# Replacements in a minibinder against an Xcc1710-like protein

A tyrosine on one strand of the target stood out at this site, with a stretch of binder backbone hydrogen-bonded to it. The target was an Xcc1710-like domain-containing protein from Rhodospirillales, and the starting design was an 87-residue minibinder. All structures and all changes in binding described here were computed, and none was confirmed by measurement.

Target sequence: MPGLDVTPLVPAGRKIIQAYGDGRFRVAGEAFETSILIWPERCVAWDAQSVADLDVDALHLAMTGPAAPVPHAEILIIGCGATFVAPPKGLREDLRARGIAVEWMDTGAACRTFNVLLGEDRRTAGAILAVD

Starting design: ESIVERVLRRRGYGPDSLEHRMFEHAPSDGSDSPESIEAARRAFLRLAGDDPRARARVERVARYALENGTSAGFFAIPAETRAEILR

The predicted pose of the binder on its target:
């Protein structure tokens, strides 16, 4: 069947991460020159530049506050930069106590994991640091 | 077992599959430049070793990445479509 379209098939409107690096992302054809917060249907610039910038209250507000997409994400993938470093002490526990399960990994793994989970029923968001 | 590992296993990509290993060993540089795609291709060929079928599947993934301008998007498409590309 050489006539079949080999372009990736994802649900319409889903924010697939297409590329990352050089301080940027390409998401559903749109360029971001910052870190990103991403949901299946929305991607926005995020001002965090390193693990030291992570703030549990700010992440909680971003995921569950009045501007957050609904239904709220059950899973937050955090991309911690170019190489894996241990999460800040207490961050995962504090977010879990607020109803958010954190998956912590380097940025490349976060992009791939977010894309894999786009087709799953459990709502997943990402907070992904840009990398060079 | 991470959530992505459970999902990949449910989709038929257990930890020994080439696809699962490619997911795990993808380079951290996710640039869609030809240079980055070539670097990923070389890394994946090391995973495939001397197995001609595995090496051919790696070459088809690299071709997909070049044609679509993305190495990161391959794992987001449905398993059936990935299998068709890898045929």
């Amino acid at each position: 069947m050489p006539g079949l379209d080999v372009t990736p098939l994802v649900p319409a409107g889903r924010k697939i991460i297409q590329a990352y690096g050089d301080g940027r992302f390409r998401v559903a054809g749109e360029a971001f020159e910052t870190s990103i917060l991403i949901w299946p249907e929305r991607c926005v610039a995020w001002d965090a530049q390193s693990v030291a910038d992570l703030d549990v209250d700010a992440l909680h507000l971003a995921m569950t506050g009045p501007a957050a997409p609904v239904p709220h994400a059950e899973i937050l993938i955090i991309g911690c930069g170019a190489t894996f470093v241990a999460p800040p002490k207490g961050l995962r526990e504090d977010l879990r106590a607020r109803g958010i399960a954190v998956e912590w990994m380097d940025t490349g793994a976060a992009c791939r994991t977010f894309n894999v989970l786009l087709g799953e029923d459990r709502r997943t968001a990402g907070a992904i640091l840009a990398v060079d | 077992e991470s959530i992505v590992e459970r999902v990949l296993r449910r989709r038929g990509y257990g930890p020994d599959s080439l696809e699962h290993r490619m997911f795990e060993h993808a380079p951290s540089d996710g640039s869609d430049s030809p240079e980055s795609i070539e670097a990923a291709r070389r890394a994946f060929l090391r995973l495939a070793g001397d197995d001609p079928r595995a090496r051919a599947r790696v070459e088809r993934v690299a071709r997909y990445a070049l044609e679509n301008g993305t190495s990161a998007g391959f794992f987001a498409i449905p398993a059936e479509t990935r299998a068709e590309i890898l045929r």

That tyrosine, Y20, met binder loop residues P27, S28, G30 and S31. The binder's first helix lay against target T113, V116, L117 and E120, while F23 on its second helix rested on target R112 and T113. A later binder loop reached target Q18 and N115.

## V4D/R10D

The V4D/R10D mutant scored below the starting design and was dropped. On the first helix, V4 had rested against target T113 and V116, and R10 had formed a salt bridge with target E120. The mutant could not be placed reliably, so any explanation is an inference: one aspartate would have faced a largely nonpolar patch, and the other a like charge.

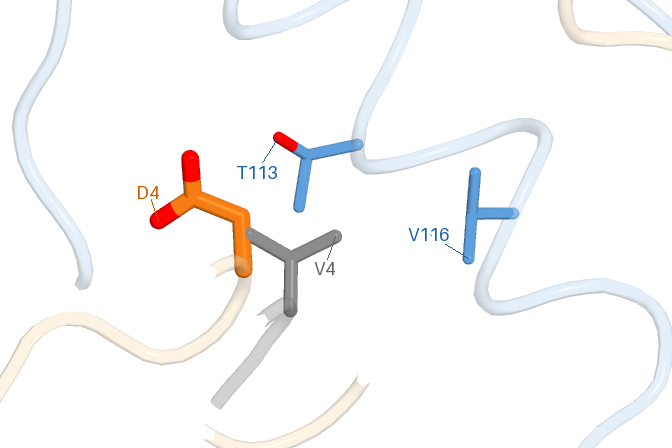
V4D beside target T113 and V116, with the old side chain gray, the new one orange and target residues blue. Only one of the repeated predictions is pictured each time, with dashes for its possible hydrogen bonds; the description keeps to bonds found in a majority of the models.

## G30A/S36G

G30A/S36G scored about level with the starting design, which was retained. In the loop, A30 kept glycine's backbone hydrogen bond to target Y20 and added contact with that residue, while position 36 on the third helix had no lasting contact either way. Lost hydrogen bonds from binder S28 to target Y20 and binder G69 to target R26 may have offset the gain.

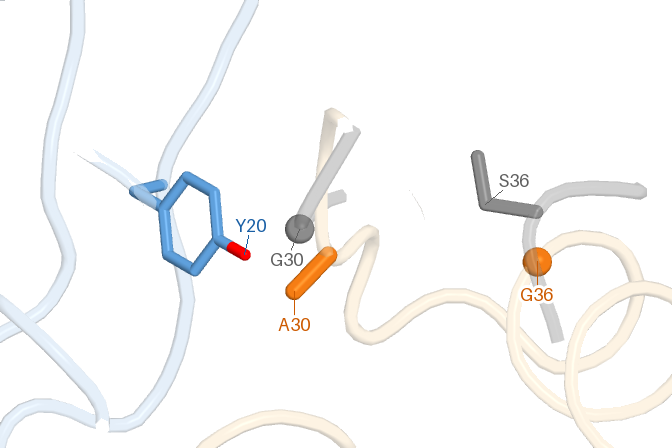
G30A/S36G, shown with target Y20.

## D32P/I77K

The calculation strongly disfavored D32P/I77K. Loop residue D32 had lain against target A19 and paired with target R26, whereas I77, in the later loop, only grazed target L9. No dependable complex emerged. Proline removed the charge needed for the salt bridge and may have distorted the loop, although the lysine could also have contributed.

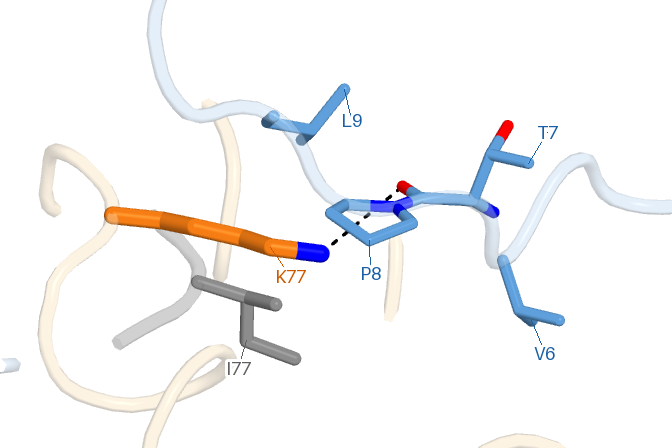
I77K near target V6, T7, P8 and L9.

## I3N/V4Q

I3N/V4Q underperformed the starting design in silico. At the beginning of the first helix, I3 had contacted target I75, E103 and L117, and V4 had covered target T113 and V116. The mutant's placement was uncertain, but polar amides plausibly made a poor match for this mostly hydrophobic surface.

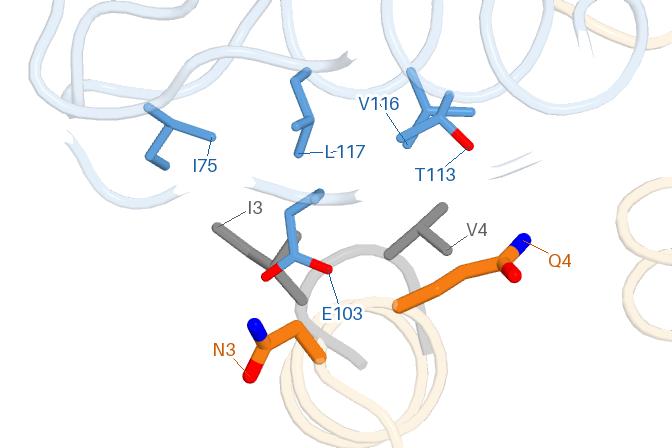
I3N/V4Q laid onto the earlier design's pose, with target I75, E103, T113, V116 and L117.

## I3S/S28R

The predicted effect of I3S/S28R was positive, and it became the best design so far. S3 gave up isoleucine's contact with target I75 but stayed against L117 and hydrogen-bonded to E103. In the loop, R28 kept serine's backbone bond to target Y20. Binder V7 lost contact with target L117. The bonding to E103 may have helped, but neither replacement was tested alone.

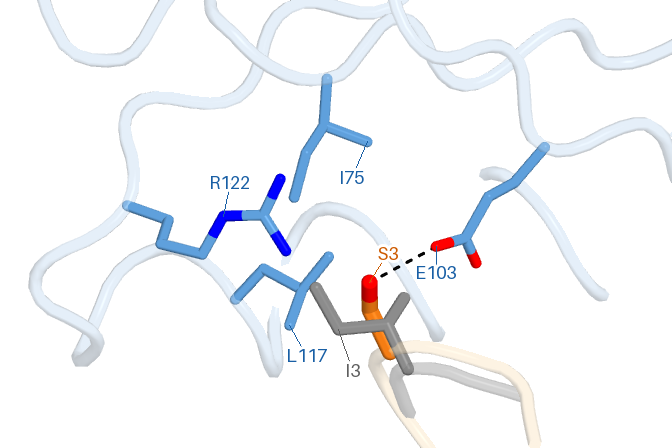
I3S among target I75, E103, L117 and R122.

## D29Y/A76E

D29Y/A76E scored far below the best design so far. Both positions lay in loops, where D29 had only brushed target Y20 and A76 had sat against target I16. The mutant gave no trustworthy arrangement. A charged glutamate beside that isoleucine was one possible cost, and the bulk of the new tyrosine another.

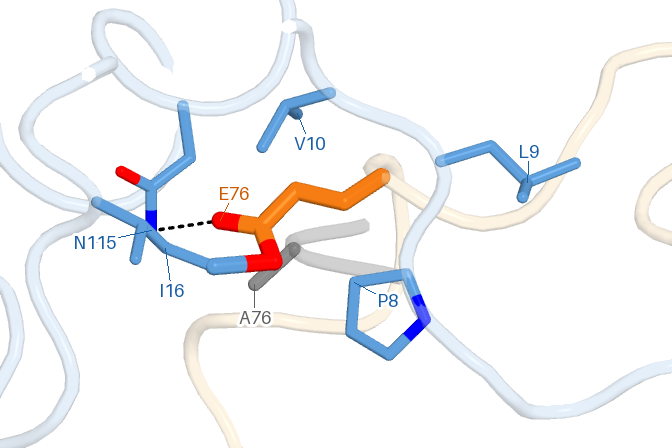
A76E with target P8, L9, V10, I16 and N115.

## F23L/P34S

F23L/P34S had a strongly negative predicted effect. F23 had lain against target R112 and T113, with its backbone hydrogen-bonded to R112, while P34 on the third helix had no persistent target contact. The new contacts could not be assigned. Loss of the aromatic ring was the more direct suspect, though replacing proline could have altered the binder's fold.

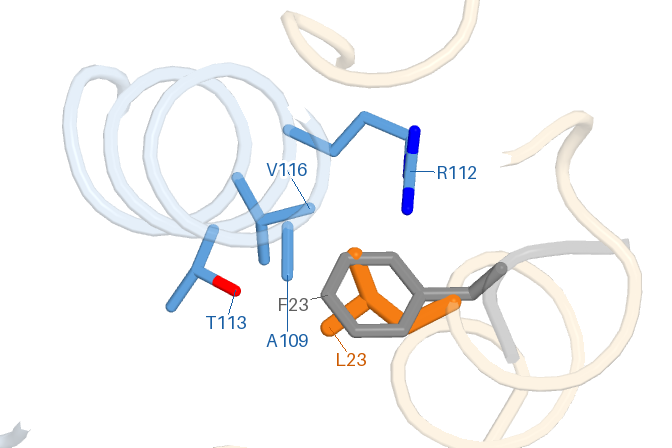
F23L facing target A109, R112, T113 and V116.

## V4N/V7I

The V4N/V7I mutant underperformed by a wide margin in silico. On the first helix, V4 had met target T113 and V116, and V7 had met target V116 and E120. The mutant's position on the target remained unresolved. Asparagine may have weakened the nonpolar contact, and the larger isoleucine may have crowded the helix.

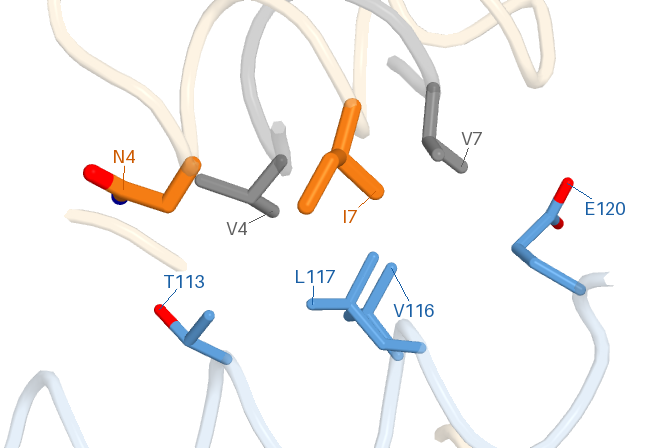
V4N/V7I superimposed on the earlier design's pose, with target T113, V116, L117 and E120.

## F23L/R28G

F23L/R28G was heavily disfavored by the calculation. L23 kept its contacts with target R112 but exchanged T113 for V116, and G28 lost the backbone bond to target Y20. The binder shifted, bringing its V7, R11 and Y13 to target L117, T7 and D5, respectively, while its P78 left target L9. These new contacts apparently did not compensate for the losses.

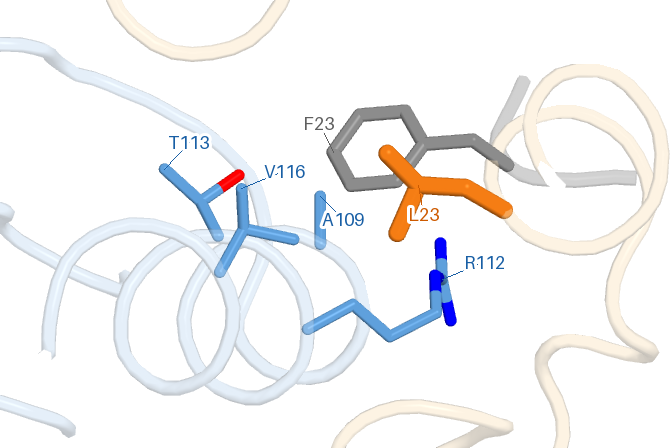
F23L alongside target A109, R112, T113 and V116.

## R11P/G30Y

R11P/G30Y scored far below the best design so far. R11 had formed a salt bridge with target E120, and G30 had paired backbone to backbone with target Y20. No reliable binding mode was found. Proline lacks both the charge and the amide hydrogen of arginine and could have disrupted the first helix, while tyrosine may have been too large for the loop.

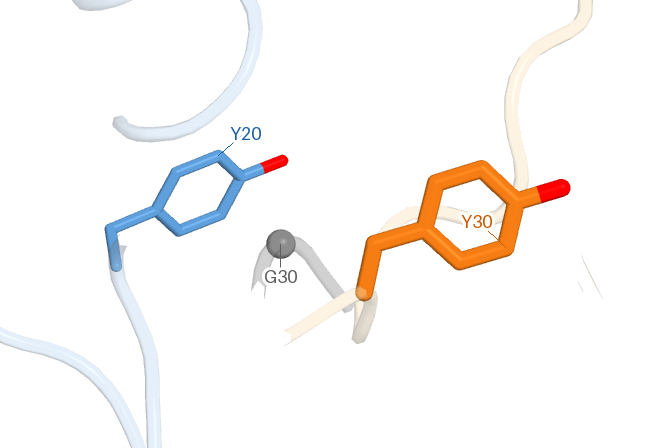
G30Y laid onto the earlier design's pose, beside target Y20.

## F23L/G30L

For F23L/G30L, the predicted effect was negative. L23 held on to target R112 but lost T113, and L30 moved its backbone pairing from target Y20 to Q18. In the shifted complex, binder R28 took over backbone pairing with Y20 and reached target D132, while binder S31 and D32 let go of target Y20 and A19. The loop seemed to have slipped into a less favorable register.

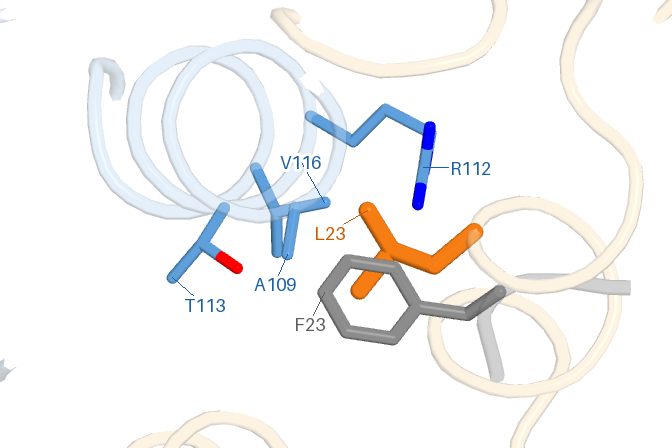
F23L with target A109, R112, T113 and V116.

## V7A/R11Q

V7A/R11Q far outperformed the best design so far in silico and took its place, carrying I3S/S28R along. On the first helix, A7 kept contact with target E120 but left V116. Q11 traded arginine's salt bridge for hydrogen bonds to target E120 and the V116 backbone.

The binder resettled with its L8 and F23 against V116, losing the bond from its T70 to target Q18 and the contact from its P78 to target L9. Smaller side chains may have let the helix seat more closely, though the credit belonged to the pair.

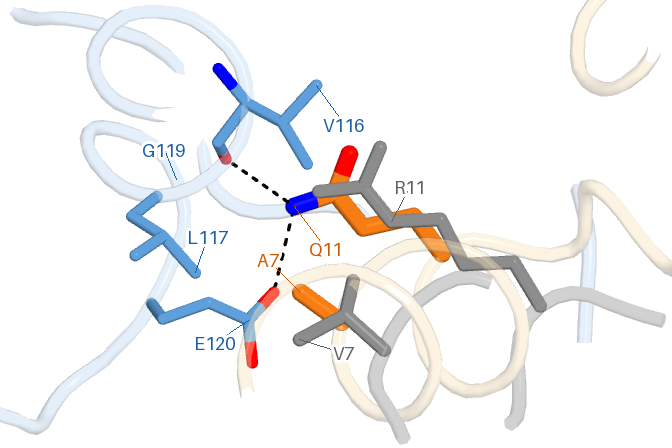
V7A/R11Q near target V116, L117, G119 and E120.

## Q11R/G30S

The calculation strongly disfavored Q11R/G30S. R11 regained the salt bridge to target E120 and kept the bond to the V116 backbone, while S30 retained its pairing with target Y20 and leaned against it. As the binder moved, its P27 and A76 gained contacts, but its L8, D32 and S71 lost interactions with target V116, A19 and Q18, respectively. The local contacts did not explain the drop, which may have come from this wider rearrangement.

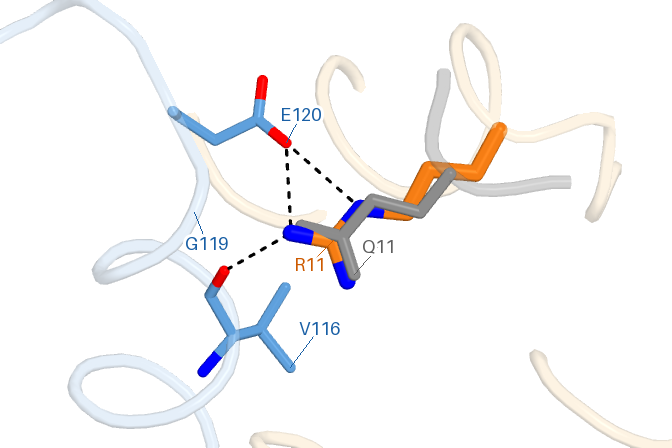
Q11R beside target V116, G119 and E120.

## A76S/P78Y

A large negative effect was predicted for A76S/P78Y. In the later loop, A76 had made only glancing contact with target I16, I17, Q18 and N115, and P78 with I16. The mutant could not be positioned with confidence, and such light contacts explained little. The loop may have depended on proline's rigidity or lacked room for the new side chains.

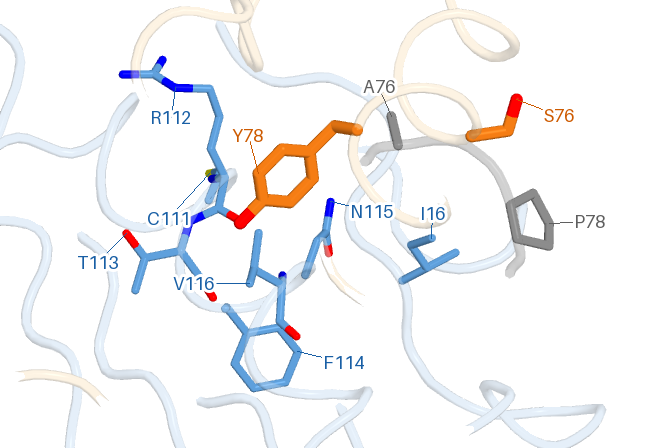
A76S/P78Y laid onto the earlier design's pose, with target I16 and C111 through V116.

## P27Y/R28M

P27Y/R28M scored far below the best design so far. P27 had skimmed target Y20 and R112, and the R28 backbone had bonded to Y20. The modelled complex was too uncertain to read. Methionine could in principle make the same backbone bond, so a change in loop shape or charge was a possible cause.

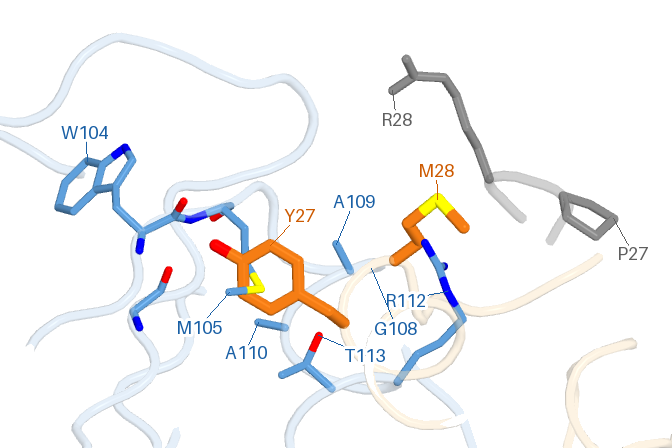
P27Y/R28M overlaid on the earlier design's pose, with target residues including W104, M105, A109, R112 and T113.

## S3I/G73S

S3I/G73S was favored by the calculation and became the best design so far. The restored I3 lay against target I75 and E103, giving up serine's hydrogen bonds to E103 and its contact with L117. In the later loop, S73 lightly touched target R112, where glycine had made no lasting contact. Since opposite replacements at position 3 each appeared in a favored pair, their partners or the changed background may have mattered.

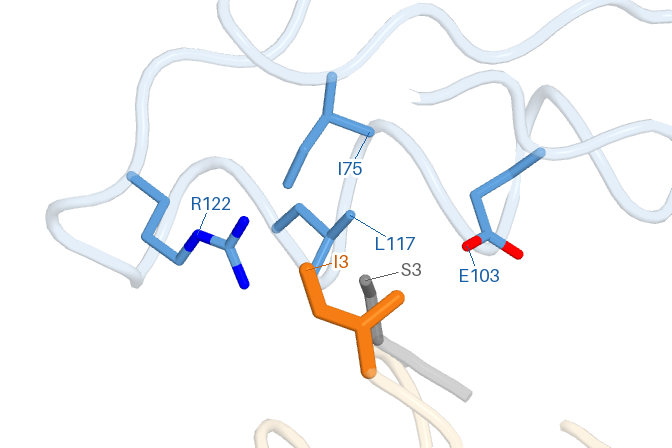
S3I among target I75, E103, L117 and R122.

## R10N/S71Q

The predicted effect of R10N/S71Q was roughly neutral, and the pair was not kept. On the first helix, N10 replaced the salt bridge to target E120 with a hydrogen bond. Loop residue Q71 preserved backbone pairing with target Q18 and rested against it, losing serine's side-chain bond to Q18 and contact with A19. Both positions appeared to tolerate another polar residue, unless opposing effects cancelled.

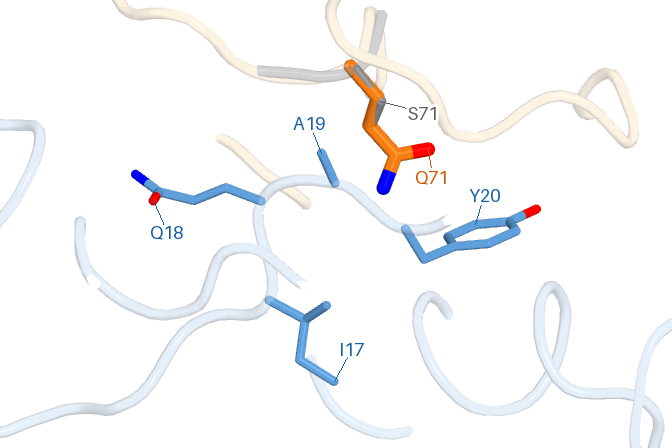
S71Q along target I17, Q18, A19 and Y20.

## G30W/F75I

G30W/F75I greatly underperformed in silico. W30 kept the backbone pairing and spread over target I17, Y20, C111 and R112. In the later loop, binder I75 retained phenylalanine's contacts with target N115 and V116 and added R112, while binder P78 reached target I16. However, binder F23 lost its bond to R112 and its contact with target T113, and binder A26 left R112. The new side chains may have displaced more useful interactions.

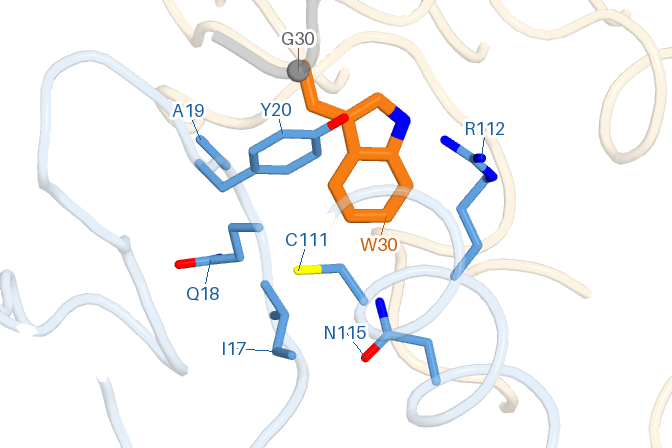
G30W with target I17 through Y20, C111, R112 and N115.

## G30L/A76I

G30L/A76I was strongly disfavored by the calculation. L30 switched its backbone pairing from target Y20 to Q18, and position 76 moved from target Q18 to R112. The shifted binder also lost hydrogen bonds from its R28 to target Y20 and its G69 to target R26. Both mutants containing G30L made the switch to Q18, suggesting that leucine pushed the loop out of register.

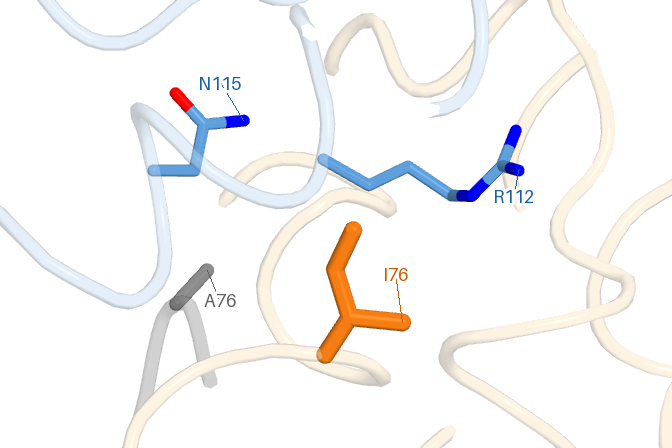
A76I with target R112 and N115, the old binder laid onto the new pose.

## The resulting design and what the predictions favored

The best design overall came from the S3I/G73S step and scored far above the start. With position 3 back to isoleucine, its net replacements were V7A/R11Q/S28R/G73S, and its interface was predicted with confidence.

Final design: ESIVERALRRQGYGPDSLEHRMFEHAPRDGSDSPESIEAARRAFLRLAGDDPRARARVERVARYALENGTSASFFAIPAETRAEILR

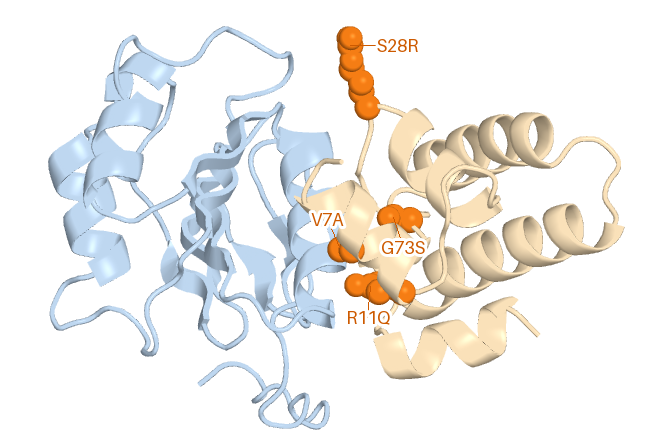
The whole final complex, with the target pale blue, the binder pale orange and side chains that differ from the start as orange spheres.

The predictions favored nonpolar cover for the target helix from R112 to V116, supplied by binder V4, L8, F23, A26 and F75. Every mutant with a polar residue at position 4 or leucine at 23 scored lower, pointing to a small hydrophobic side chain and an aromatic one there, although replacements always came in pairs. Near target E120, small A7 combined with neutral, hydrogen-bonding Q11 was preferred. Binder position 10 accepted arginine or asparagine, and position 3 isoleucine or serine.

Along target Q18 to Y20, the predictions favored backbone hydrogen bonds from binder R28, G30, S31 and S71. Position 30 was best left as glycine, with alanine tolerated, whereas serine and larger residues appeared only in disfavored mutants. The calculations also argued against proline at binder positions 11 or 32, and against the pairs that replaced P27, A76 or P78. Added bulk or an extra salt bridge brought no predicted benefit when it came with a loss of hold on the target's strand or helix.